A binder for this site on the SpoU rRNA methylase of Actinomycetes faces a mixed chemical problem: a mostly helical surface where arginines and lysines lie among aliphatic side chains, small polar residues and a glutamate. Covering such a surface means displacing water from both charged and oily groups.

Target sequence: MAEPEPNEPSLASRLRLAVVRLNRRLRAQRTNSSVTLTQVSALSALRKCGPLTPGELAAKEGVQPPSMTRVIAALEDYGFVSRRPHPTDGRQAIVELTEQGTAYLRAEVSAREAWLDSRLAELDDDDRELLARAAEIIDRMAGQ

Starting minibinder, 64 residues: GDDDDLNREILFLYLTLAIIAKANGDEERFFRLFVSFRRFAGANGVEGEEYDDTIAFFIALRLD

Co-folded model of the target and the binder:
């Protein structure tokens, strides 16, 4: 006979769910829903890595080159990226963020941070301090 | 079904490993995990809200 199980979920399960729920709320703070997450991901790779060829960007993003070609075209149409000639291979271009693309990505980050800051400001000092200590523990558990 | 539950657990594992790689400053491993996650999703037809949540979390980690 299986023993009667406690109905309380484990700390690991509760923490995982809390992180997923918080991430959903942060994701919901998007500034422009017509820009797809795949497109935002490519912008973020360019922000992190600097200018890249389409092939390099496809590799960084784990997508096939024809798919990345379509992503880059869409981002060009938005004005978020531009191309310049590759310095040594005339068949290739270098894709880079525009000022507009950088501003868009910054707005995405700022909206998420502003939302979180507002939620934290609604807490009393004890709860904020508890969350600060929890963040430190989570950092240690992740093996910094 | 059971495949959906398994896929959800695997996506959570990718996120957990990505958090650890980011915390360790291991950029190469972080990028490999991202590529592996997308390859896994494509091979297993993982799409929709769970995929979107996972890619959004990777984007946030990359920019952090």

All structures and binding outcomes here are computed predictions, and none has been measured. Each variant is made from, and compared with, the working design, meaning the best so far.

## Positions 23 and 55

Problem: Is A23L+I55N worth making?

Solution: Probably not; binding is predicted to fall sharply. Binder Ala23 only grazes target Ala142, while binder Ile55 rests on target Leu37. The variant cannot be placed reliably. Polar asparagine may suit that leucine poorly, but neither substitution is tested alone.

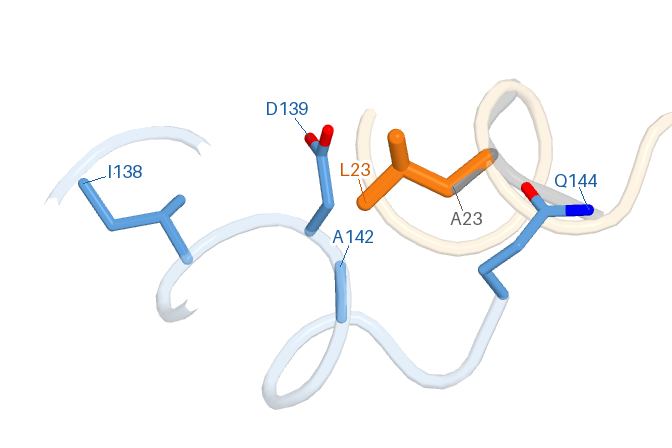
A23L laid onto the earlier pose, with the old side chain gray, the new orange, and target residues, including Ala142, blue. These views use one predicted model apiece and draw its polar contacts as dashes; some don't hold up in repeat predictions, and the text doesn't count them.

## Positions 27 and 35

Problem: State how E27Y+V35F alters the interaction.

Solution: The predicted interaction is greatly diminished, and no dependable complex emerges. Tyrosine cannot keep binder Glu27's salt bridge to target Lys48, and phenylalanine may be too bulky where binder Val35 meets target Gly62. Either could be responsible.

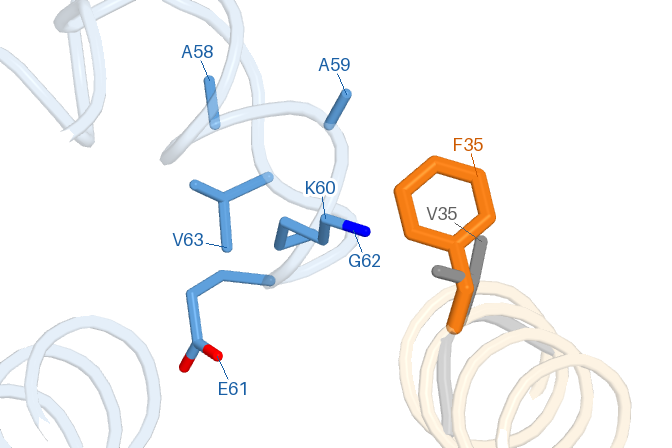
V35F laid onto the earlier pose, near target Glu61, Gly62 and Val63.

## Positions 24 and 55

Problem: Would N24R+I55L make a stronger or weaker binder?

Solution: Stronger, by prediction, and both substitutions enter the working design. Binder position 24 has no consistent partner before or after, and Leu55 keeps isoleucine's contact with target Leu37. Binder Arg38 and Arg39 now touch target Gly62, but the contacts do not clearly explain the gain.

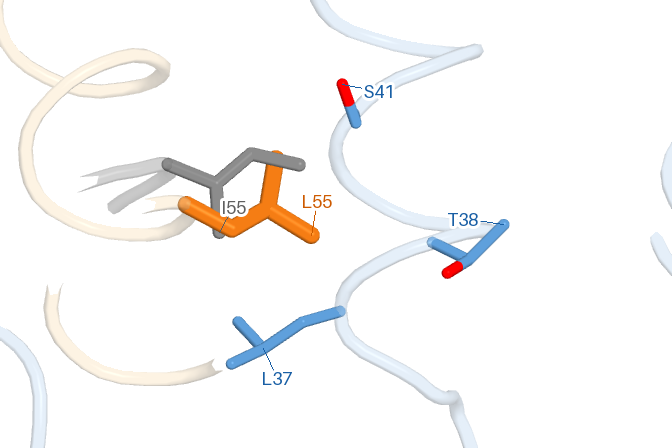
I55L beside target Leu37, Thr38 and Ser41.

## Position 55

Problem: Is L55F worth it?

Solution: Not for binding; little change is expected, so Leu55 stays. The ring on helix 3 reaches target Thr38 and Ser41 as well as Leu37, while binder Arg38 and Arg39 leave target Gly62. The gains and losses may cancel.

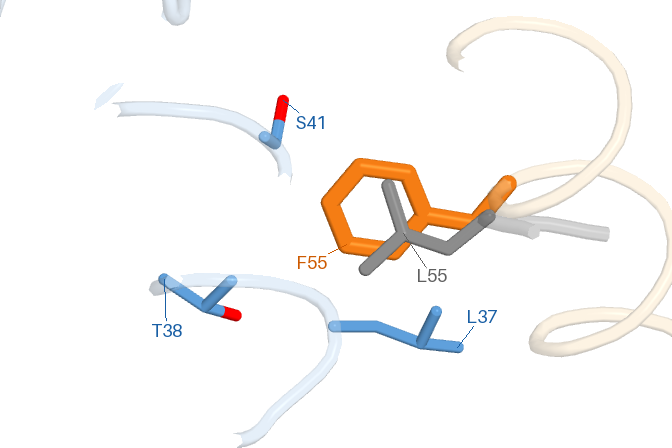
L55F beside target Leu37, Thr38 and Ser41.

## Positions 35 and 62

Problem: How does V35T+R62M alter the interaction?

Solution: It is predicted to weaken. Binder Arg62, on helix 3, forms a salt bridge with target Glu61 and hydrogen bonds with target Ser44 and the Ser41 backbone. Methionine keeps only the packing against target Ser44, Ala45 and Lys48. The missing polar bonds are a likely cause, although binder Thr35, which adds contact with target Lys60, may contribute.

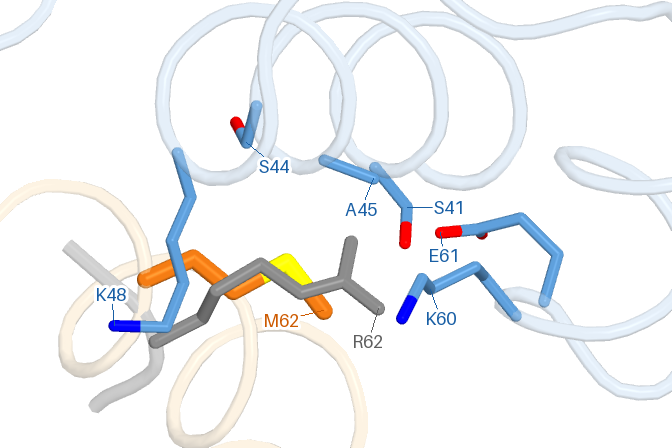
R62M among target Ser41, Ser44, Lys48 and Glu61.

## Positions 15 and 16

Problem: With L15Y+T16E, would you call the binder stronger or weaker?

Solution: Neither; predicted binding is comparable, and the pair is not kept. These helix 1 positions make no lasting target contact before or after, which probably leaves the new ring and charge little to act on.

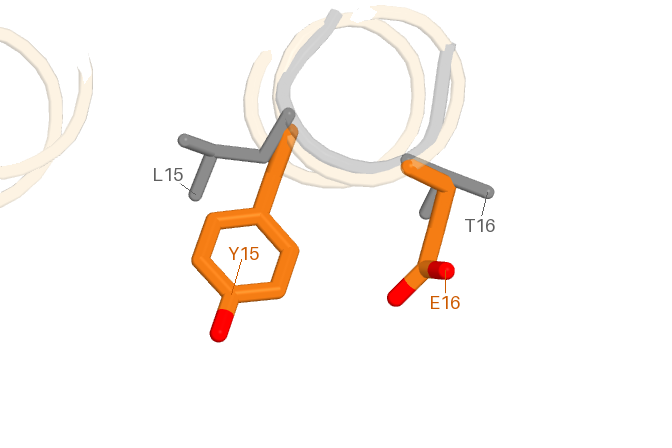
L15Y+T16E, with the old binder laid onto the new pose and no target residue close enough to draw.

## Position 62

Problem: Is R62S worth trying?

Solution: Probably not; a large loss of binding is predicted, with no trustworthy bound arrangement. This lone substitution shows the model's dependence on binder Arg62. Serine lacks the charge to pair with target Glu61 and presumably the reach to replace arginine's packing.

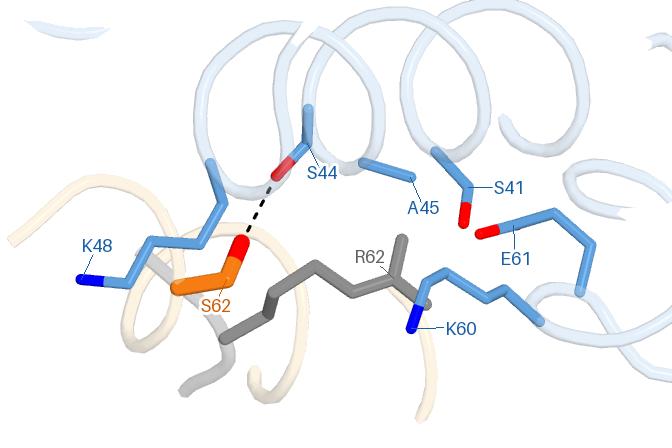
R62S near target Ser41, Ser44 and Glu61.

## Positions 57 and 62

Problem: State what F57A+R62M does to the interaction.

Solution: The computed interaction is diminished. Binder Phe57 lies against target Asn23, which alanine hardly reaches. Binder Met62 again retains packing without polar bonds. Both methionine variants fare less badly than the serine one, suggesting that a long, flexible chain does part of arginine's job.

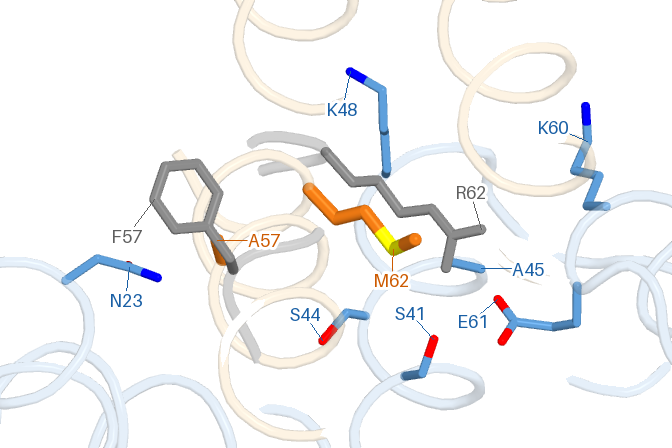
F57A+R62M with target Asn23, Ser44 and Glu61.

## Position 56

Problem: If A56F were made, would the binder be stronger or weaker?

Solution: Much stronger, by prediction, and Phe56 is carried forward. Alanine at this helix 3 position touches target Leu37; the ring also covers target Leu26 and Arg27. It plausibly fills space between the leucines and the arginine's hydrocarbon stem, burying nonpolar surface. Binder Asp52 also gains a salt bridge to target Arg27.

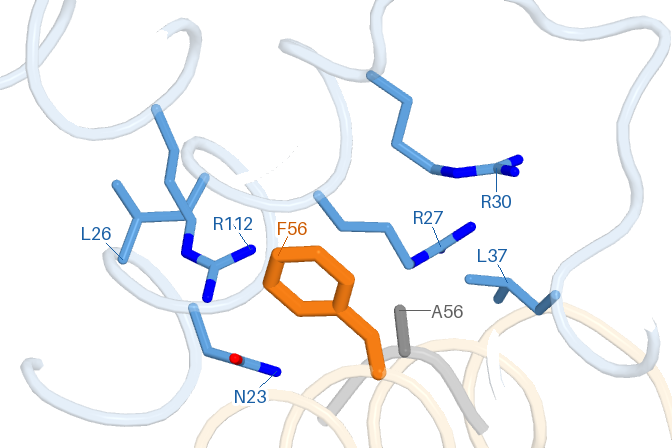
A56F among target Leu26, Arg27 and Leu37.

## Positions 59 and 62

Problem: Would I59A+R62L be worthwhile?

Solution: Probably not; predicted binding drops steeply, and the binder's placement becomes uncertain. Alanine shortens the side chain lying on target Val40 and Ser41, while leucine cannot supply binder Arg62's polar bonds. Their shares of the loss cannot be separated.

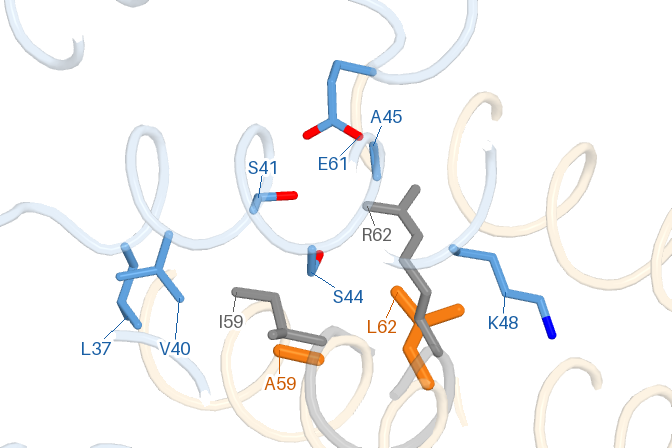
I59A+R62L laid onto the earlier pose, near target Val40, Ser41 and Glu61.

## Positions 52 and 62

Problem: Describe the effect of D52E+R62H on the interaction.

Solution: It is greatly diminished in the model. Binder Glu52 keeps aspartate's packing but loses the salt bridge to target Arg27. Binder His62 hydrogen-bonds to the backbone of target Ser44 but does not pair with target Glu61. Losing charge pairing at both places may explain the fall.

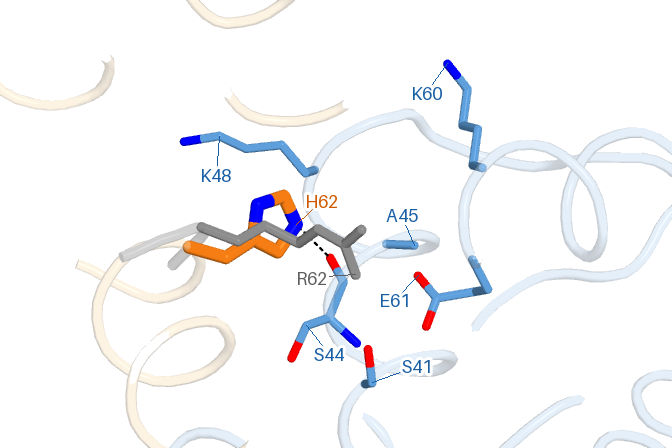
R62H near target Ser44, Lys48 and Glu61.

## Positions 56 and 57

Problem: Does F56S+F57S give a stronger or weaker binder?

Solution: Weaker, as modelled. Binder Ser56 and Ser57 form hydrogen bonds to target Arg112 and Asn23, respectively, but the rings' contacts with target Leu26 and Val19 disappear. Hydrogen bonds that compete with water probably cannot repay the lost nonpolar burial.

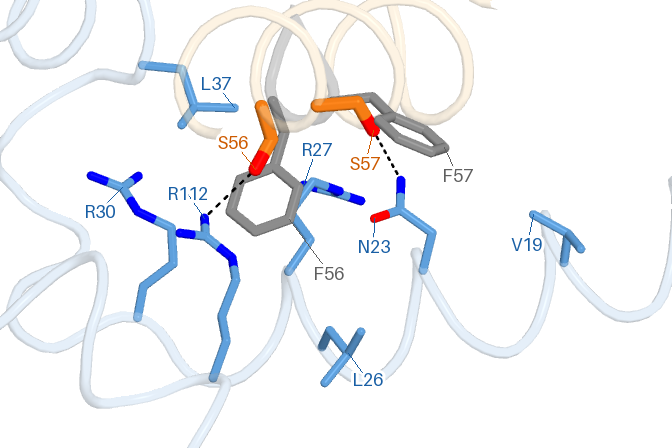
F56S+F57S with target Val19, Asn23, Leu26 and Arg112.

## Position 15

Problem: Is there anything to gain from L15F?

Solution: Not in binding; no real change is expected, and the working design stands. Unlike leucine, binder Phe15 reaches target Asn23, but binder Phe57 loses target Val19, perhaps an even trade.

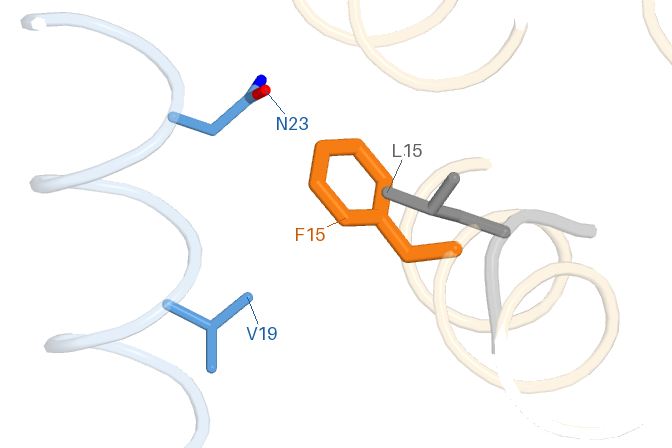
L15F beside target Val19 and Asn23.

## Positions 24 and 49

Problem: State how R24M+E49M changes the interaction.

Solution: The predicted interaction is diminished. Binder position 24 loses a glancing contact with target Gly143. Binder position 49 exchanges a salt bridge with target Arg27 for packing against target Arg24. An acid likely suits this positive patch better, though the substitutions are not separated.

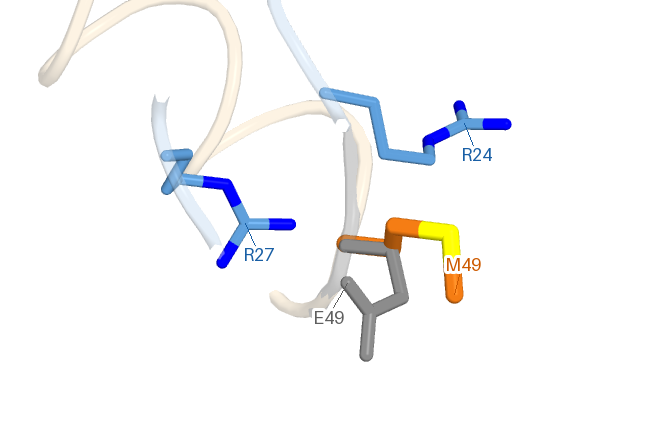
E49M beside target Arg24 and Arg27.

## Positions 50 and 62

Problem: Would E50K+R62P leave the binder stronger or weaker?

Solution: Far weaker, by prediction, with no convincing docked structure. Binder Glu50 only brushes target Arg24, but lysine could bring repulsion there. Proline removes binder Arg62's polar bonds and, lacking a backbone NH, may also distort the end of helix 3.

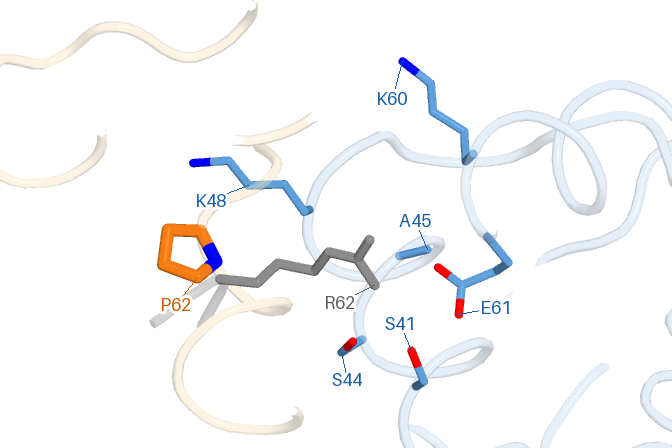
R62P laid onto the earlier pose, near target Ser44 and Glu61.

## Positions 38 and 49

Problem: Is R38L+E49D worth making?

Solution: Probably not; binding is predicted to fall heavily, and no reliable complex is found. Binder Arg38, on helix 2, holds target Glu61 by a salt bridge and a hydrogen bond to its backbone, and a leucine side chain can make neither. E49D keeps the charge facing target Arg27 but shortens its reach.

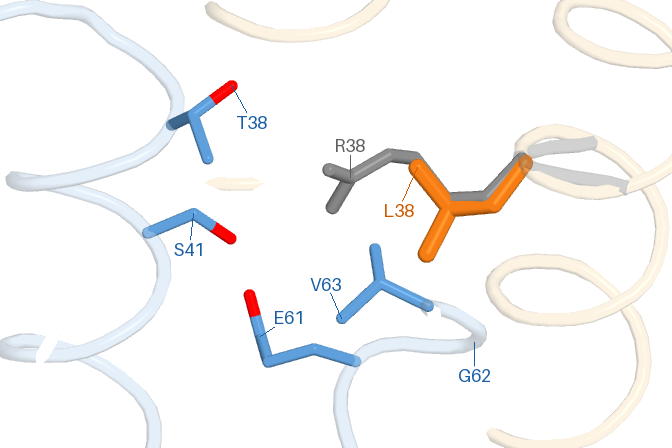
R38L laid onto the earlier pose, near target Glu61 and Gly62.

## Positions 20 and 53

Problem: How does I20L+D53E affect the interaction?

Solution: The computed interaction is greatly diminished. Binder Asp53 forms salt bridges with target Arg24 and Arg27 and a backbone hydrogen bond with target Asn23; glutamate merely leans on target Arg27. Binder Glu49 and Asp52 lose their bridges too, so the longer acid may upset the whole network. I20L removes only a faint contact with target Ala142, but cannot be ruled out.

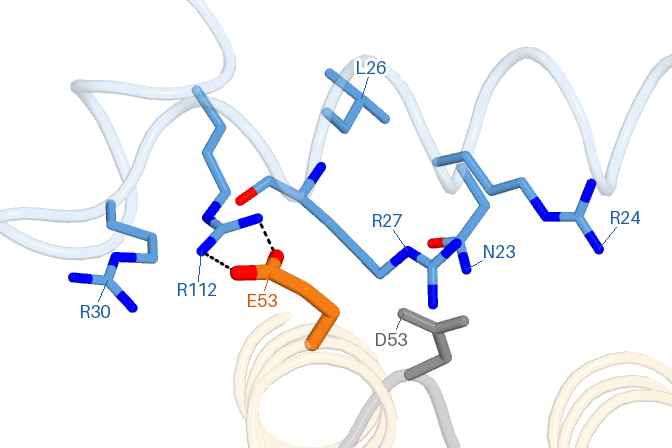
D53E among target Asn23, Arg24 and Arg27.

## Positions 15 and 31

Problem: If L15F+F31D were made, would you expect a stronger or weaker binder?

Solution: Stronger, as predicted, and both substitutions are kept. On helix 2, binder position 31 trades packing against target Lys60 for a salt bridge with target Lys48. Binder Phe15 now covers target Val19 and Asn23. Since L15F alone changes little, the gain probably comes from Asp31, by itself or together with the ring.

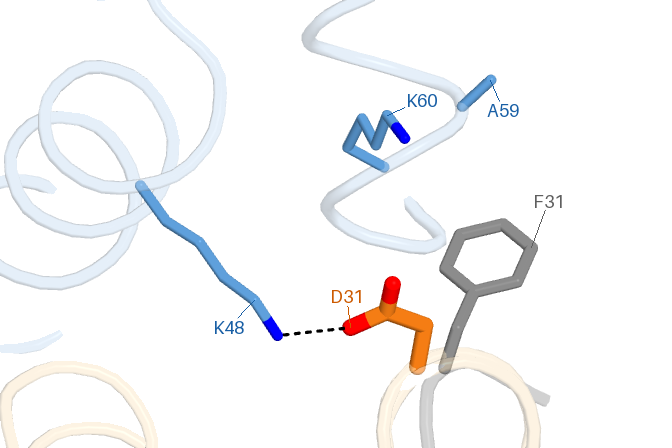
F31D near target Lys48, Ala59 and Lys60.

## Position 49

Problem: Is E49D worth it on its own?

Solution: Not for binding; about the same is expected, so Glu49 stays. The shorter acid still pairs with target Arg27. This points to R38L as the main cause of the loss with R38L+E49D, although the working design has since changed.

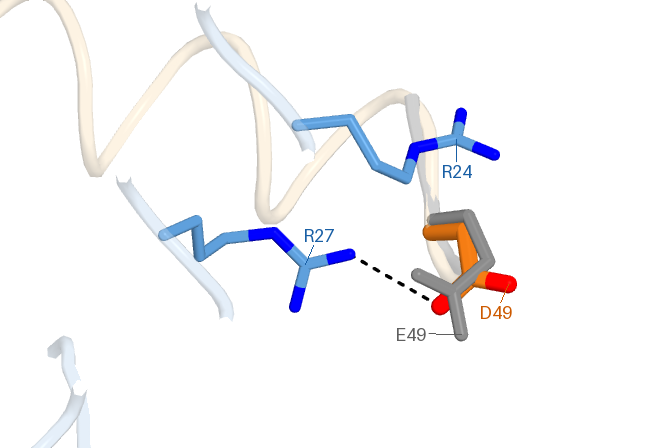
E49D beside target Arg24 and Arg27.

## What the target wants

The best design overall carries L15F+N24R+F31D+I55L+A56F. Its interface is modelled with confidence, and it is predicted to bind far better than the start.

Final sequence: GDDDDLNREILFLYFTLAIIAKARGDEERFDRLFVSFRRFAGANGVEGEEYDDTLFFFIALRLD

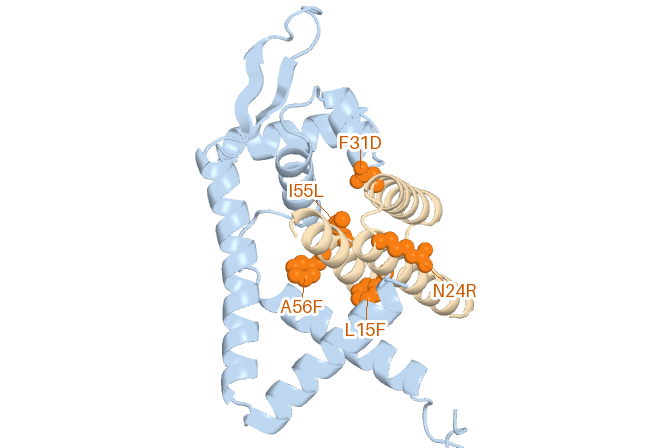
The final complex, with the target pale blue, the binder pale orange and side chains that differ from the start as orange spheres.

The predictions favor a nonpolar face on binder helix 3, with a large ring at position 56 against target Leu26, Arg27 and Leu37. Around it sit leucine or phenylalanine at binder position 55, plus Phe57 and Ile59, though these last two are never tested alone.

They also favor matched charges around that face. Binder Arg62 and probably Arg38 anchor target Glu61, while acids at binder positions 27 and 31 meet target Lys48. Acids at binder positions 49, 52 and 53 engage the patch formed by target Arg24 and Arg27; either acid serves at 49, whereas aspartate appears preferable at 52 and 53.

The predictions argue against replacing the anchoring arginines, removing those acids or making the nonpolar face small and polar. Extra contact alone, as with L55F or L15F, need not improve predicted binding.